# Side-chain swaps at the interface between an antibody Fv and Darcynin 1

The Fv covers a surface of Darcynin 1, from Bacteroidota, where an exposed strand edge runs beside a short polar loop, a neighbouring strand and flanking helices. Backbone groups, charged side chains and hydrophobic patches lie close together here.

Target sequence: MNYTIILLVKATPQWLTLPRPERDLFVQTEVRAVLDKFADQCSIRLFDCDFTHAHVSDFMIIETTNLEQYSYLIGYLRESKTLAVPYFEIKDIIVGVPNNFRGPMNIDDIRQAG

Starting Fv: VH: QVQLVQSGAEVKKPGSSVKVSCKASGGSISDGRISWVRQAPGQGLEWMGWIKPFPGGTNYAQKFQGRVIITADESSNTAYMELNSLKSEDTAVYYCAKLTVIDWEWGGQTLHRYFDIWGQGTMVTVSS VL: DIVLTQTPLSLPVSLGDQASISCRSSQSLVLFFGNNYLHWYLQKPGQSPKLLIYKASNRQSGVPDRFSGSGSGTDFTLKISRVEAEDLGVYFCSQIGFPPSRTFGAGTKLELK

Here is the predicted structure of the unmutated complex.
Amino acid sequence: MNYTIILLVKATPQWLTLPRPERDLFVQTEVRAVLDKFADQCSIRLFDCDFTHAHVSDFMIIETTNLEQYSYLIGYLRESKTLAVPYFEIKDIIVGVPNNFRGPMNIDDIRQAG
Amino acid sequence: QVQLVQSGAEVKKPGSSVKVSCKASGGSISDGRISWVRQAPGQGLEWMGWIKPFPGGTNYAQKFQGRVIITADESSNTAYMELNSLKSEDTAVYYCAKLTVIDWEWGGQTLHRYFDIWGQGTMVTVSS
Amino acid sequence: DIVLTQTPLSLPVSLGDQASISCRSSQSLVLFFGNNYLHWYLQKPGQSPKLLIYKASNRQSGVPDRFSGSGSGTDFTLKISRVEAEDLGVYFCSQIGFPPSRTFGAGTKLELK
Repeated sequence: MNYTIILLVKATPQWLTLPRPERDLFVQTEVRAVLDKFADQCSIRLFDCDFTHAHVSDFMIIETTNLEQYSYLIGYLRESKTLAVPYFEIKDIIVGVPNNFRGPMNIDDIRQAG
Repeated sequence: QVQLVQSGAEVKKPGSSVKVSCKASGGSISDGRISWVRQAPGQGLEWMGWIKPFPGGTNYAQKFQGRVIITADESSNTAYMELNSLKSEDTAVYYCAKLTVIDWEWGGQTLHRYFDIWGQGTMVTVSS
Repeated sequence: DIVLTQTPLSLPVSLGDQASISCRSSQSLVLFFGNNYLHWYLQKPGQSPKLLIYKASNRQSGVPDRFSGSGSGTDFTLKISRVEAEDLGVYFCSQIGFPPSRTFGAGTKLELK
């Protein structure tokens, strides 16, 4: 089963007061190091939404078939500067499964029942 | 960048075992997984299995289940592949490799890439 | 297990020709975010394999743009627009599944006529 996890976060003043070159370096080294450990079992996309959302600055969409690997990923993030300083605070975590986990609707089955 | 250096060639008798080492440098063996792939002379590539040293776990190809043991030692930054009950058909070059898709992106920009790092290969010859 | 079937097994060419190599999977290779987890490797004589294309169509760093990958689901193609001498060797397709495992196609030998 393919799980989708949405991790909603808000950048903190500690992050926002860093000079831009330091923020860029942090992403390409520290954030990358954590994400790369799980890239083989967790596919990850990061989004900037600060310009459209008052309480969330960024979110991460994670797809995985292994929630245990996600649990290790989030544990690593919580212990890293990203969430421990914190540079970002977790606002919410949403876990979903595909709508078709109940099986696709079969129109022929509906017609026969009618 | 990470480099993988393997132990030297070995000649073995049928029924014995071989243990090939794979030492990482320029990075940690614990980052991602180490795969083992073999290639018999004149033949294609055959995946044997992998180890993910952290948080742990192994996966073996069905063909090698029960004969192969893949381990890792974080303190020496080295992975190992042991193949038991050797037969002449096991004569091959054995590769360790980091074959990981780095699959993440930020701000609509793709930062992902495929990790493709192979050891130099270890020739194992099984003959009576 | 997923089976990858490559065609042709041998592809004789002249330098400058276009070459096309097919890989067919026994199962769909679509996985996370709709990506196709099918990869292409080149192995030159006496060398370890080298990645050319990952996730069906993405060129690895340092791979010339004469190499292109395409396809989705179960059918994939590697094309070389103008074959050069350094392109000769054996091409393999490979997949990643879950739990992460790998299967290789039997290979396609690109060789001079």

All structures and changes in binding described here are computed predictions, not experimental observations. Numbering is sequential along each chain and follows no antibody scheme. Binder residues are labelled heavy or light, and each variant is built from and compared with the template, the best design up to that point.

At the start, CDR-H3 pairs its backbone with target Ile44 and Leu46, while heavy Trp104 rests against target Arg32, Leu35, Ile44 and Leu46. Heavy Arg33 and Lys52 form salt bridges with target Asp40. Light Phe32 and Phe33 cover the strands around target Ser43 and Glu63.

## The strand edge and its surroundings

Heavy G57D, W106I and H112L together leave predicted affinity about the same, and the starting design remains the template. In CDR-H3, the smaller Ile106 keeps the tryptophan's contact with target Leu46 but no longer reaches Val27. Heavy positions 57 (CDR-H2) and 112 (CDR-H3) make no stable contact before or after. Elsewhere, heavy Asp103 gains a backbone hydrogen bond to target Arg45, and heavy Lys52 loses its salt bridge.

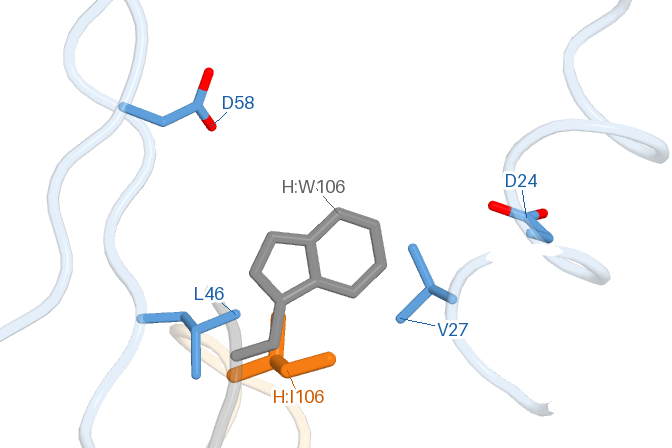
Heavy W106I is shown near target Val27 and Leu46, with the old side chain gray, the new one orange and target residues blue. Only one of the repeated predictions is pictured each time, with dashes for its possible hydrogen bonds; some don't hold up in repeat predictions, and the text doesn't count them.

Combining heavy E105I with light F32Y and F33V is predicted to weaken binding greatly. In the template, CDR-H3 Glu105 forms a salt bridge with target Arg45, and the CDR-L1 phenylalanines spread across the strand faces. The variant has no reliable pose. Lost charge pairing and altered aromatic packing are both plausible causes.

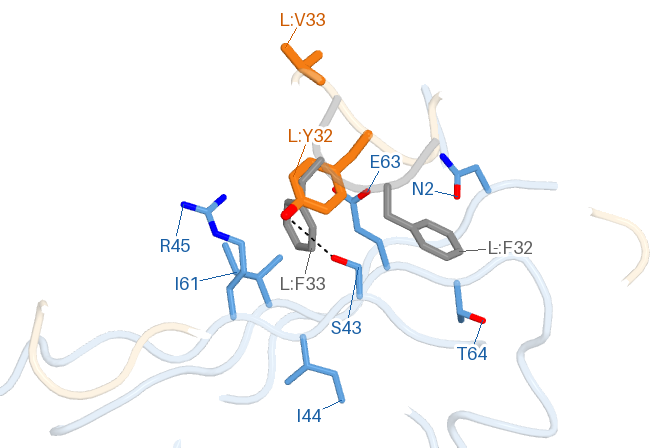
Light F32Y and F33V are shown with target Asn2, Ser43, Arg45, Ile61 and Glu63.

With heavy G32V alone, predicted affinity is far lower. This CDR-H1 glycine has no steady contact with the target, yet the variant cannot be placed with confidence. The loop may need a backbone shape or a tight space that a branched valine cannot fit.

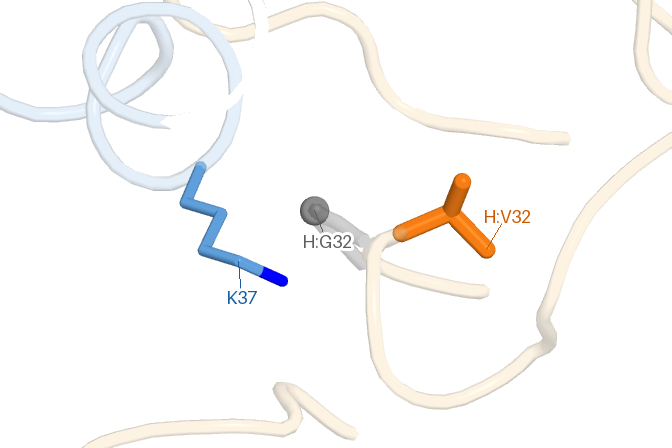
Heavy G32V is shown near target Lys37, with the variant laid onto the template's pose.

A variant carrying heavy P55G, heavy W106I and light F32G is much less likely to bind, by the model. It removes the CDR-H2 proline ring that meets target Tyr72 and the light-chain ring that covers target Asn2, Ser43 and Glu63 through Thr65. No dependable pose remains. Since W106I is tolerated in an earlier combination, the glycines, which remove packing and add flexibility, are the likelier causes.

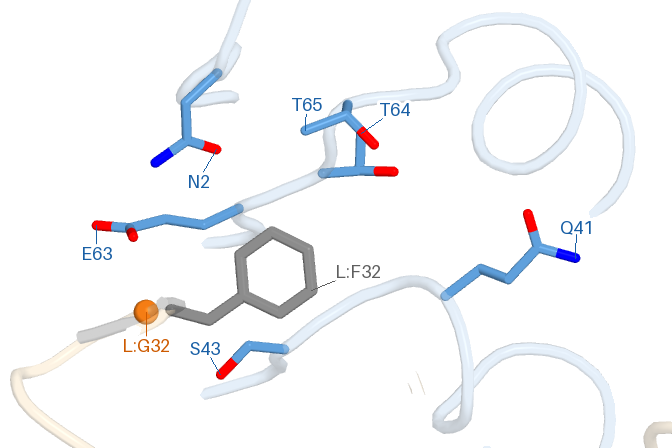
Light F32G is shown with target Asn2, Ser43, Glu63, Thr64 and Thr65.

Heavy K52Q, P55Y and E105P are together predicted to be very harmful. In the template, CDR-H2 Lys52 bonds to target Asp40, Gln69 and the Lys37 backbone, and glutamine lacks its charge. Tyrosine adds bulk beside target Tyr72, while proline at heavy 105 removes a backbone NH from the segment that pairs with the target strand. Any of these could explain why the binding geometry becomes uncertain.

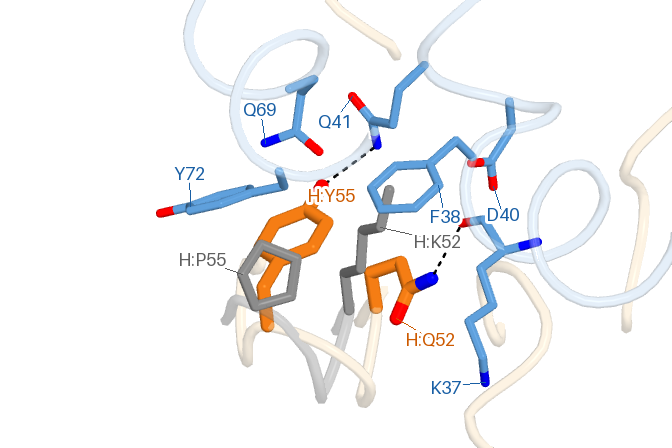
Heavy P55Y and K52Q are shown with target Lys37, Asp40, Gln69 and Tyr72.

On its own, heavy E105D is predicted to be harmless, though it brings no gain and is not kept. The shorter aspartate retains the backbone hydrogen bond with target Leu46. It loses the one with Ile44, along with the packing and salt bridge to Arg45. That salt bridge therefore appears dispensable, at least while the residue stays acidic.

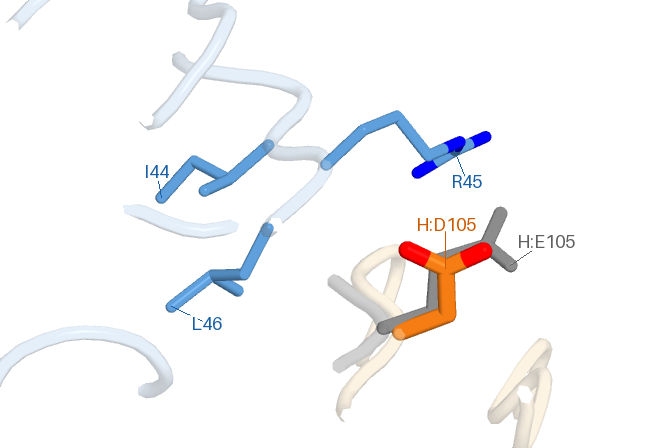
Heavy E105D is shown beside target Ile44, Arg45 and Leu46.

Light F33E, Y37S and F98Y give a much lower predicted affinity. Before the swaps, light Phe33 lies against target Ser43, Arg45, Ile61 and Glu63, CDR-L1 Tyr37 grazes target Ser43, and CDR-L3 Phe98 meets target Gln41. The variant has no trustworthy pose. A carboxylate would plausibly suit neither hydrophobic Ile61 nor acidic Glu63, but its effect is not isolated.

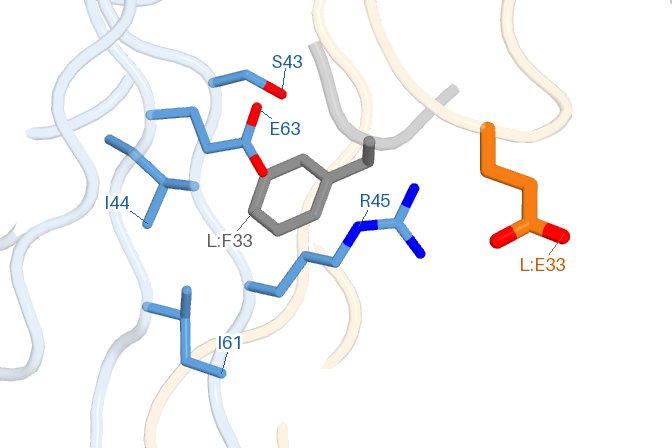
Light F33E is shown with target Ser43, Arg45, Ile61 and Glu63, with the variant laid onto the template's pose.

## The CDR-H3 tip and the target's polar loop

Heavy P53L and W106I with light P99D are predicted to strengthen binding, and this variant becomes the template. Heavy Leu53 in CDR-H2, like the proline, has no stable target contact, and heavy Ile106 again keeps target Leu46 while giving up Val27. Light Asp99 in CDR-L3 now brushes target Gln41. Heavy Lys52 gains a hydrogen bond to that glutamine and loses its bonds to target Asp40 and Gln69. The new polar contacts may help, although no single swap can be credited from this variant.

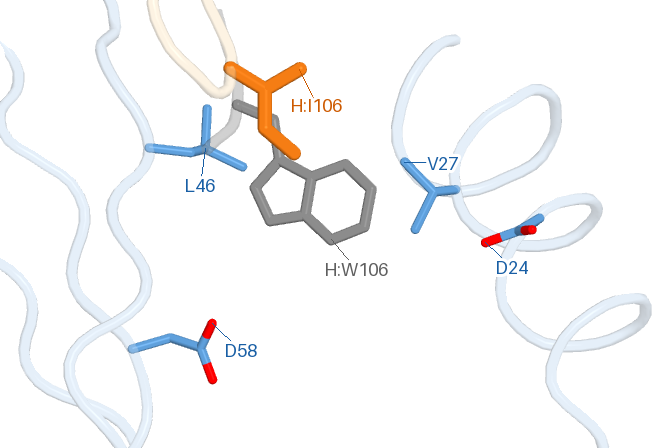
Heavy W106I is shown with target Asp24, Val27, Leu46 and Asp58.

Adding heavy T58I, H112L and D116E yields a variant predicted to bind worse. None of these positions, 58 in CDR-H2 and the others in CDR-H3, holds a target contact before or after. Heavy Lys52 regains its salt bridge with target Asp40, and light Lys55 no longer sits close to the like-charged target Arg45. Both changes look favourable, so the contacts do not explain the result.

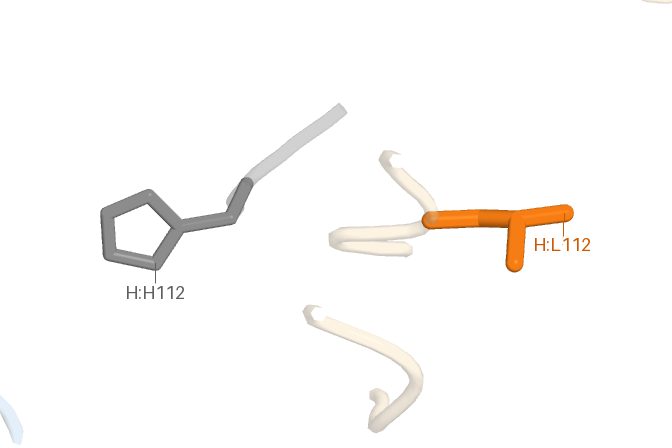
Heavy H112L is shown with the template laid onto the variant's pose and no target residue close enough to draw.

Predicted affinity is also lower with heavy I106F. The phenylalanine keeps target Leu46 and reaches Val27, as the original tryptophan does, and the salt bridge from heavy Lys52 to target Asp40 returns. The added contacts do not account for the loss. A compact aliphatic side chain may simply fit the loop tip better in this template.

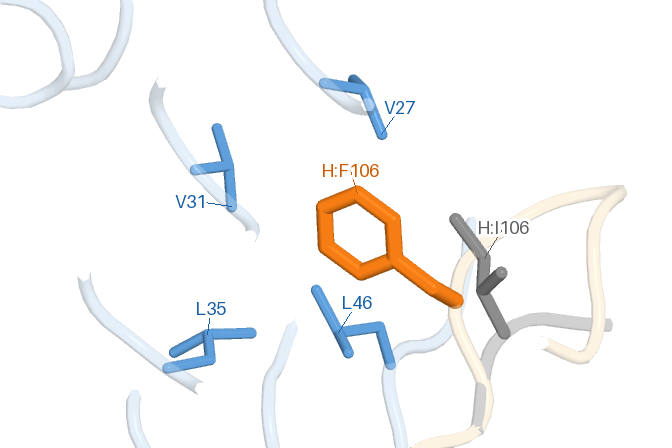
Heavy I106F is shown with target Val27, Val31, Leu35 and Leu46.

## The light-chain loops and adjoining CDR-H3

Heavy I102D with light F32Y and F33L is predicted to weaken binding sharply. The CDR-H3 swap puts a charge where isoleucine rests on target Ala39, near acidic target Asp36 and Asp40. The light swaps add a hydroxyl to one strand-covering ring and replace the other with a branched side chain. Without a reliable pose, repulsion and poorer packing remain inferences.

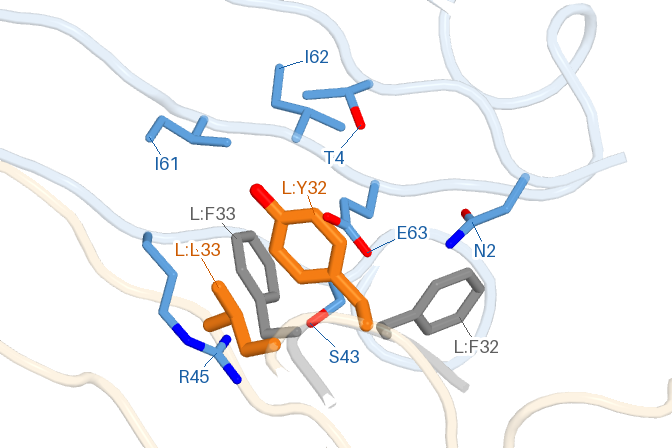
Light F32Y and F33L are shown with target Asn2, Ser43, Arg45, Ile61 and Glu63, with the variant laid onto the template's pose.

The single swap light Y37K makes the Fv far less likely to bind, by the model. The tyrosine has only marginal contact with target Ser43, which seems too little to explain the loss of a defined pose. Its ring may support the surrounding binder loops in a way that a flexible, charged lysine cannot.

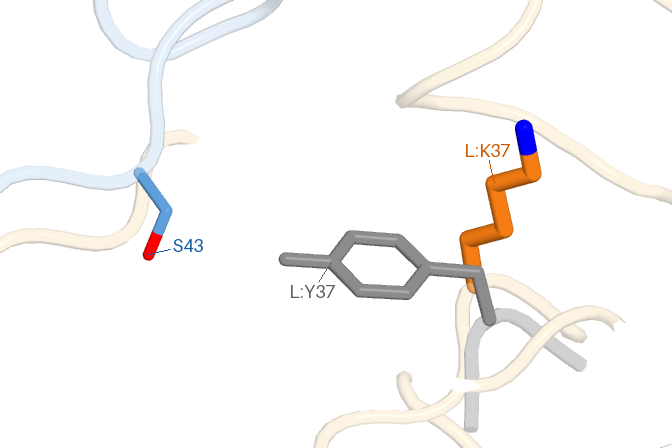
Light Y37K is shown near target Ser43.

Light D99A is predicted to be harmful. Alanine loses the aspartate's glancing contact with target Gln41, and heavy Lys52 trades its hydrogen bond to Gln41 for the salt bridge with target Asp40. This isolated swap supports a contribution from light Asp99, perhaps through organising the polar groups around the target loop.

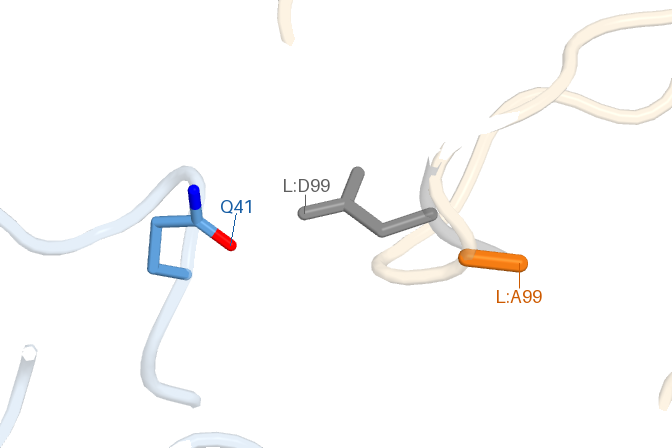
Light D99A is shown near target Gln41.

With heavy S30P, heavy D103N and light Y37R, the Fv is predicted to bind far worse. In the template, CDR-H3 Asp103 hydrogen bonds to target Ser43, pairs with the strand backbone and forms a salt bridge with target Arg45, which neutral asparagine cannot do. CDR-H1 Ser30 only skims target Lys37. The variant cannot be placed reliably, and because it also loses light Tyr37, the drop cannot be assigned to the missing salt bridge.

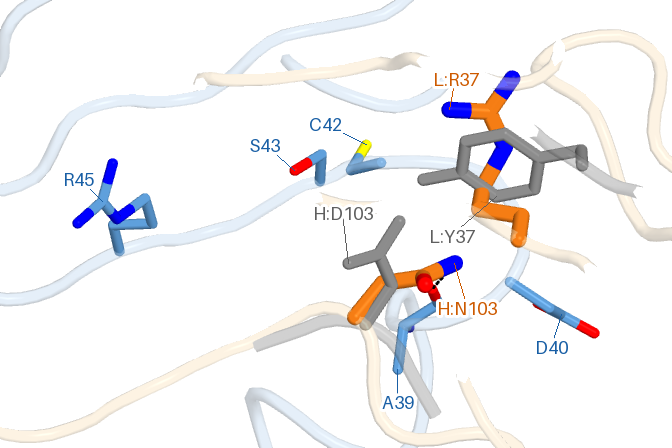
Heavy D103N and light Y37R are shown with target Ala39, Asp40, Ser43 and Arg45.

Heavy F54V with light L31F and F32W lowers predicted affinity. In CDR-H2, Val54 keeps target Phe38 and Tyr76, exchanges Lys37 for Tyr72 and adds a backbone hydrogen bond to Gln41. Light position 31 in CDR-L1 stays at the fringe of target Asn2 and Thr65. Light Trp32 hydrogen bonds to target Asn2 and reaches Gln41 and Cys42 but leaves Thr65, while light Phe33 loses its backbone bond to target Glu63. The larger ring may unsettle CDR-L1 despite the new contacts, though the swaps are not tested separately.

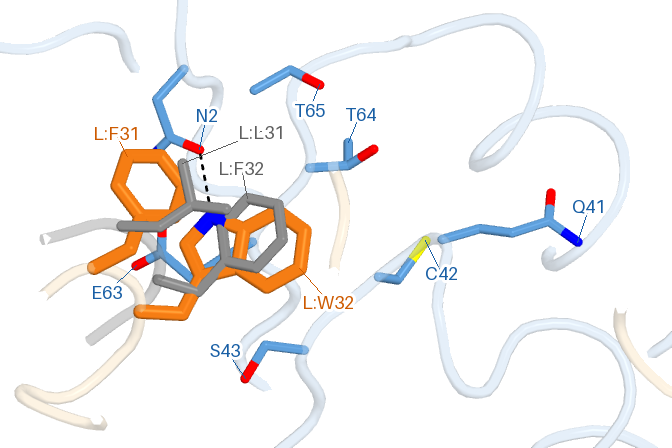
Light F32W and L31F are shown with target Asn2, Gln41, Cys42, Glu63 and Thr65.

## CDR-H2 and the strand faces

Heavy G57N raises predicted affinity and is carried into the template. Neither glycine nor asparagine contacts the target steadily here. Nearby, heavy Lys52 gains the salt bridge with target Asp40 and hydrogen bonds to Gln69 and the Lys37 backbone, while heavy Phe54 loses its packing on Lys37. The benefit is probably indirect, through the shape of CDR-H2. Aspartate at this position appears only in a neutral combination, so its own effect is unknown.

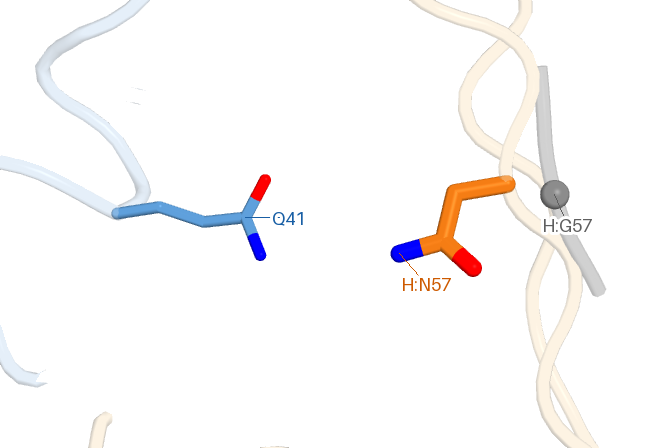
Heavy G57N is shown near target Gln41.

Heavy I102V with light F33Y and N35S is predicted to be strongly harmful. In the template, heavy Ile102 rests on target Asp36, light Phe33 covers its patch around target Ile61, and CDR-L1 Asn35 just reaches target Arg45. The swaps are chemically modest, yet no dependable pose results. A hydroxyl may fit poorly in the phenylalanine's site, but the shortened side chains could also contribute.

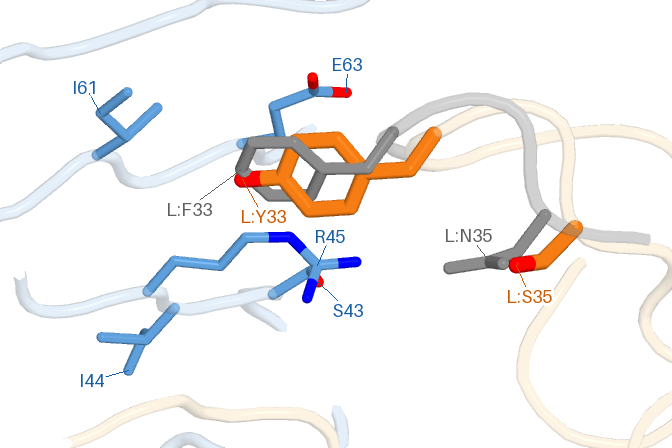
Light F33Y and N35S are shown with target Ser43, Arg45, Ile61 and Glu63.

## The interface as a whole

The best design carries heavy P53L, G57N and W106I and light P99D. Its predicted affinity is far higher than that of the starting Fv, and its interface is modelled with moderate confidence.

Final Fv: VH: QVQLVQSGAEVKKPGSSVKVSCKASGGSISDGRISWVRQAPGQGLEWMGWIKLFPGNTNYAQKFQGRVIITADESSNTAYMELNSLKSEDTAVYYCAKLTVIDWEIGGQTLHRYFDIWGQGTMVTVSS VL: DIVLTQTPLSLPVSLGDQASISCRSSQSLVLFFGNNYLHWYLQKPGQSPKLLIYKASNRQSGVPDRFSGSGSGTDFTLKISRVEAEDLGVYFCSQIGFDPSRTFGAGTKLELK

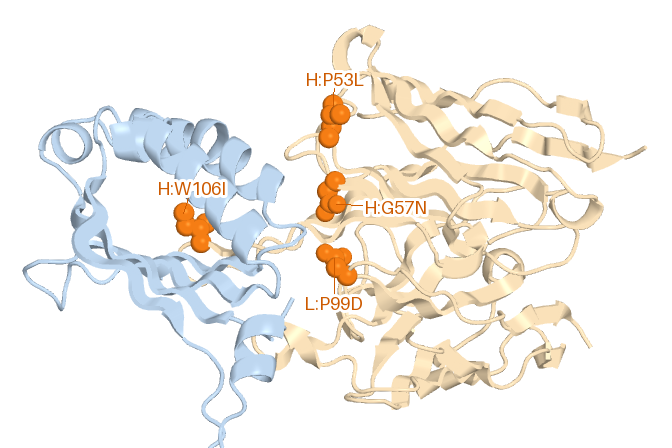
The whole final complex is shown with the target pale blue, the binder pale orange and the side chains that differ from the start as orange spheres.

The predictions favour a binder that pairs its backbone with the target strand at Ile44 and Leu46. Acidic heavy residues 103 and 105 do this beside target Arg45, and either glutamate or aspartate serves at 105. Hydrophobic heavy Ile102 and Trp104 pack alongside, although the tryptophan is never varied. At heavy 106, isoleucine is preferred to phenylalanine.

Around target Asp40 and Gln41, the favoured partners are charged: heavy Arg33 and Lys52, and light Asp99. Heavy Asn57 appears to assist indirectly, and heavy Pro55 packs against target Phe38, Gln69 and Tyr72. On the strand faces, the predictions favour phenylalanine at light 32 and 33. Every variant replacing either is predicted to bind worse, though always with other swaps present.

The predictions argue against valine in place of heavy Gly32 and against losing the ring of light Tyr37, even though these residues hardly meet the target. They also argue against choosing a swap for its added contacts alone, since larger rings and a restored salt bridge to target Asp40 both occur in variants with lower predicted affinity.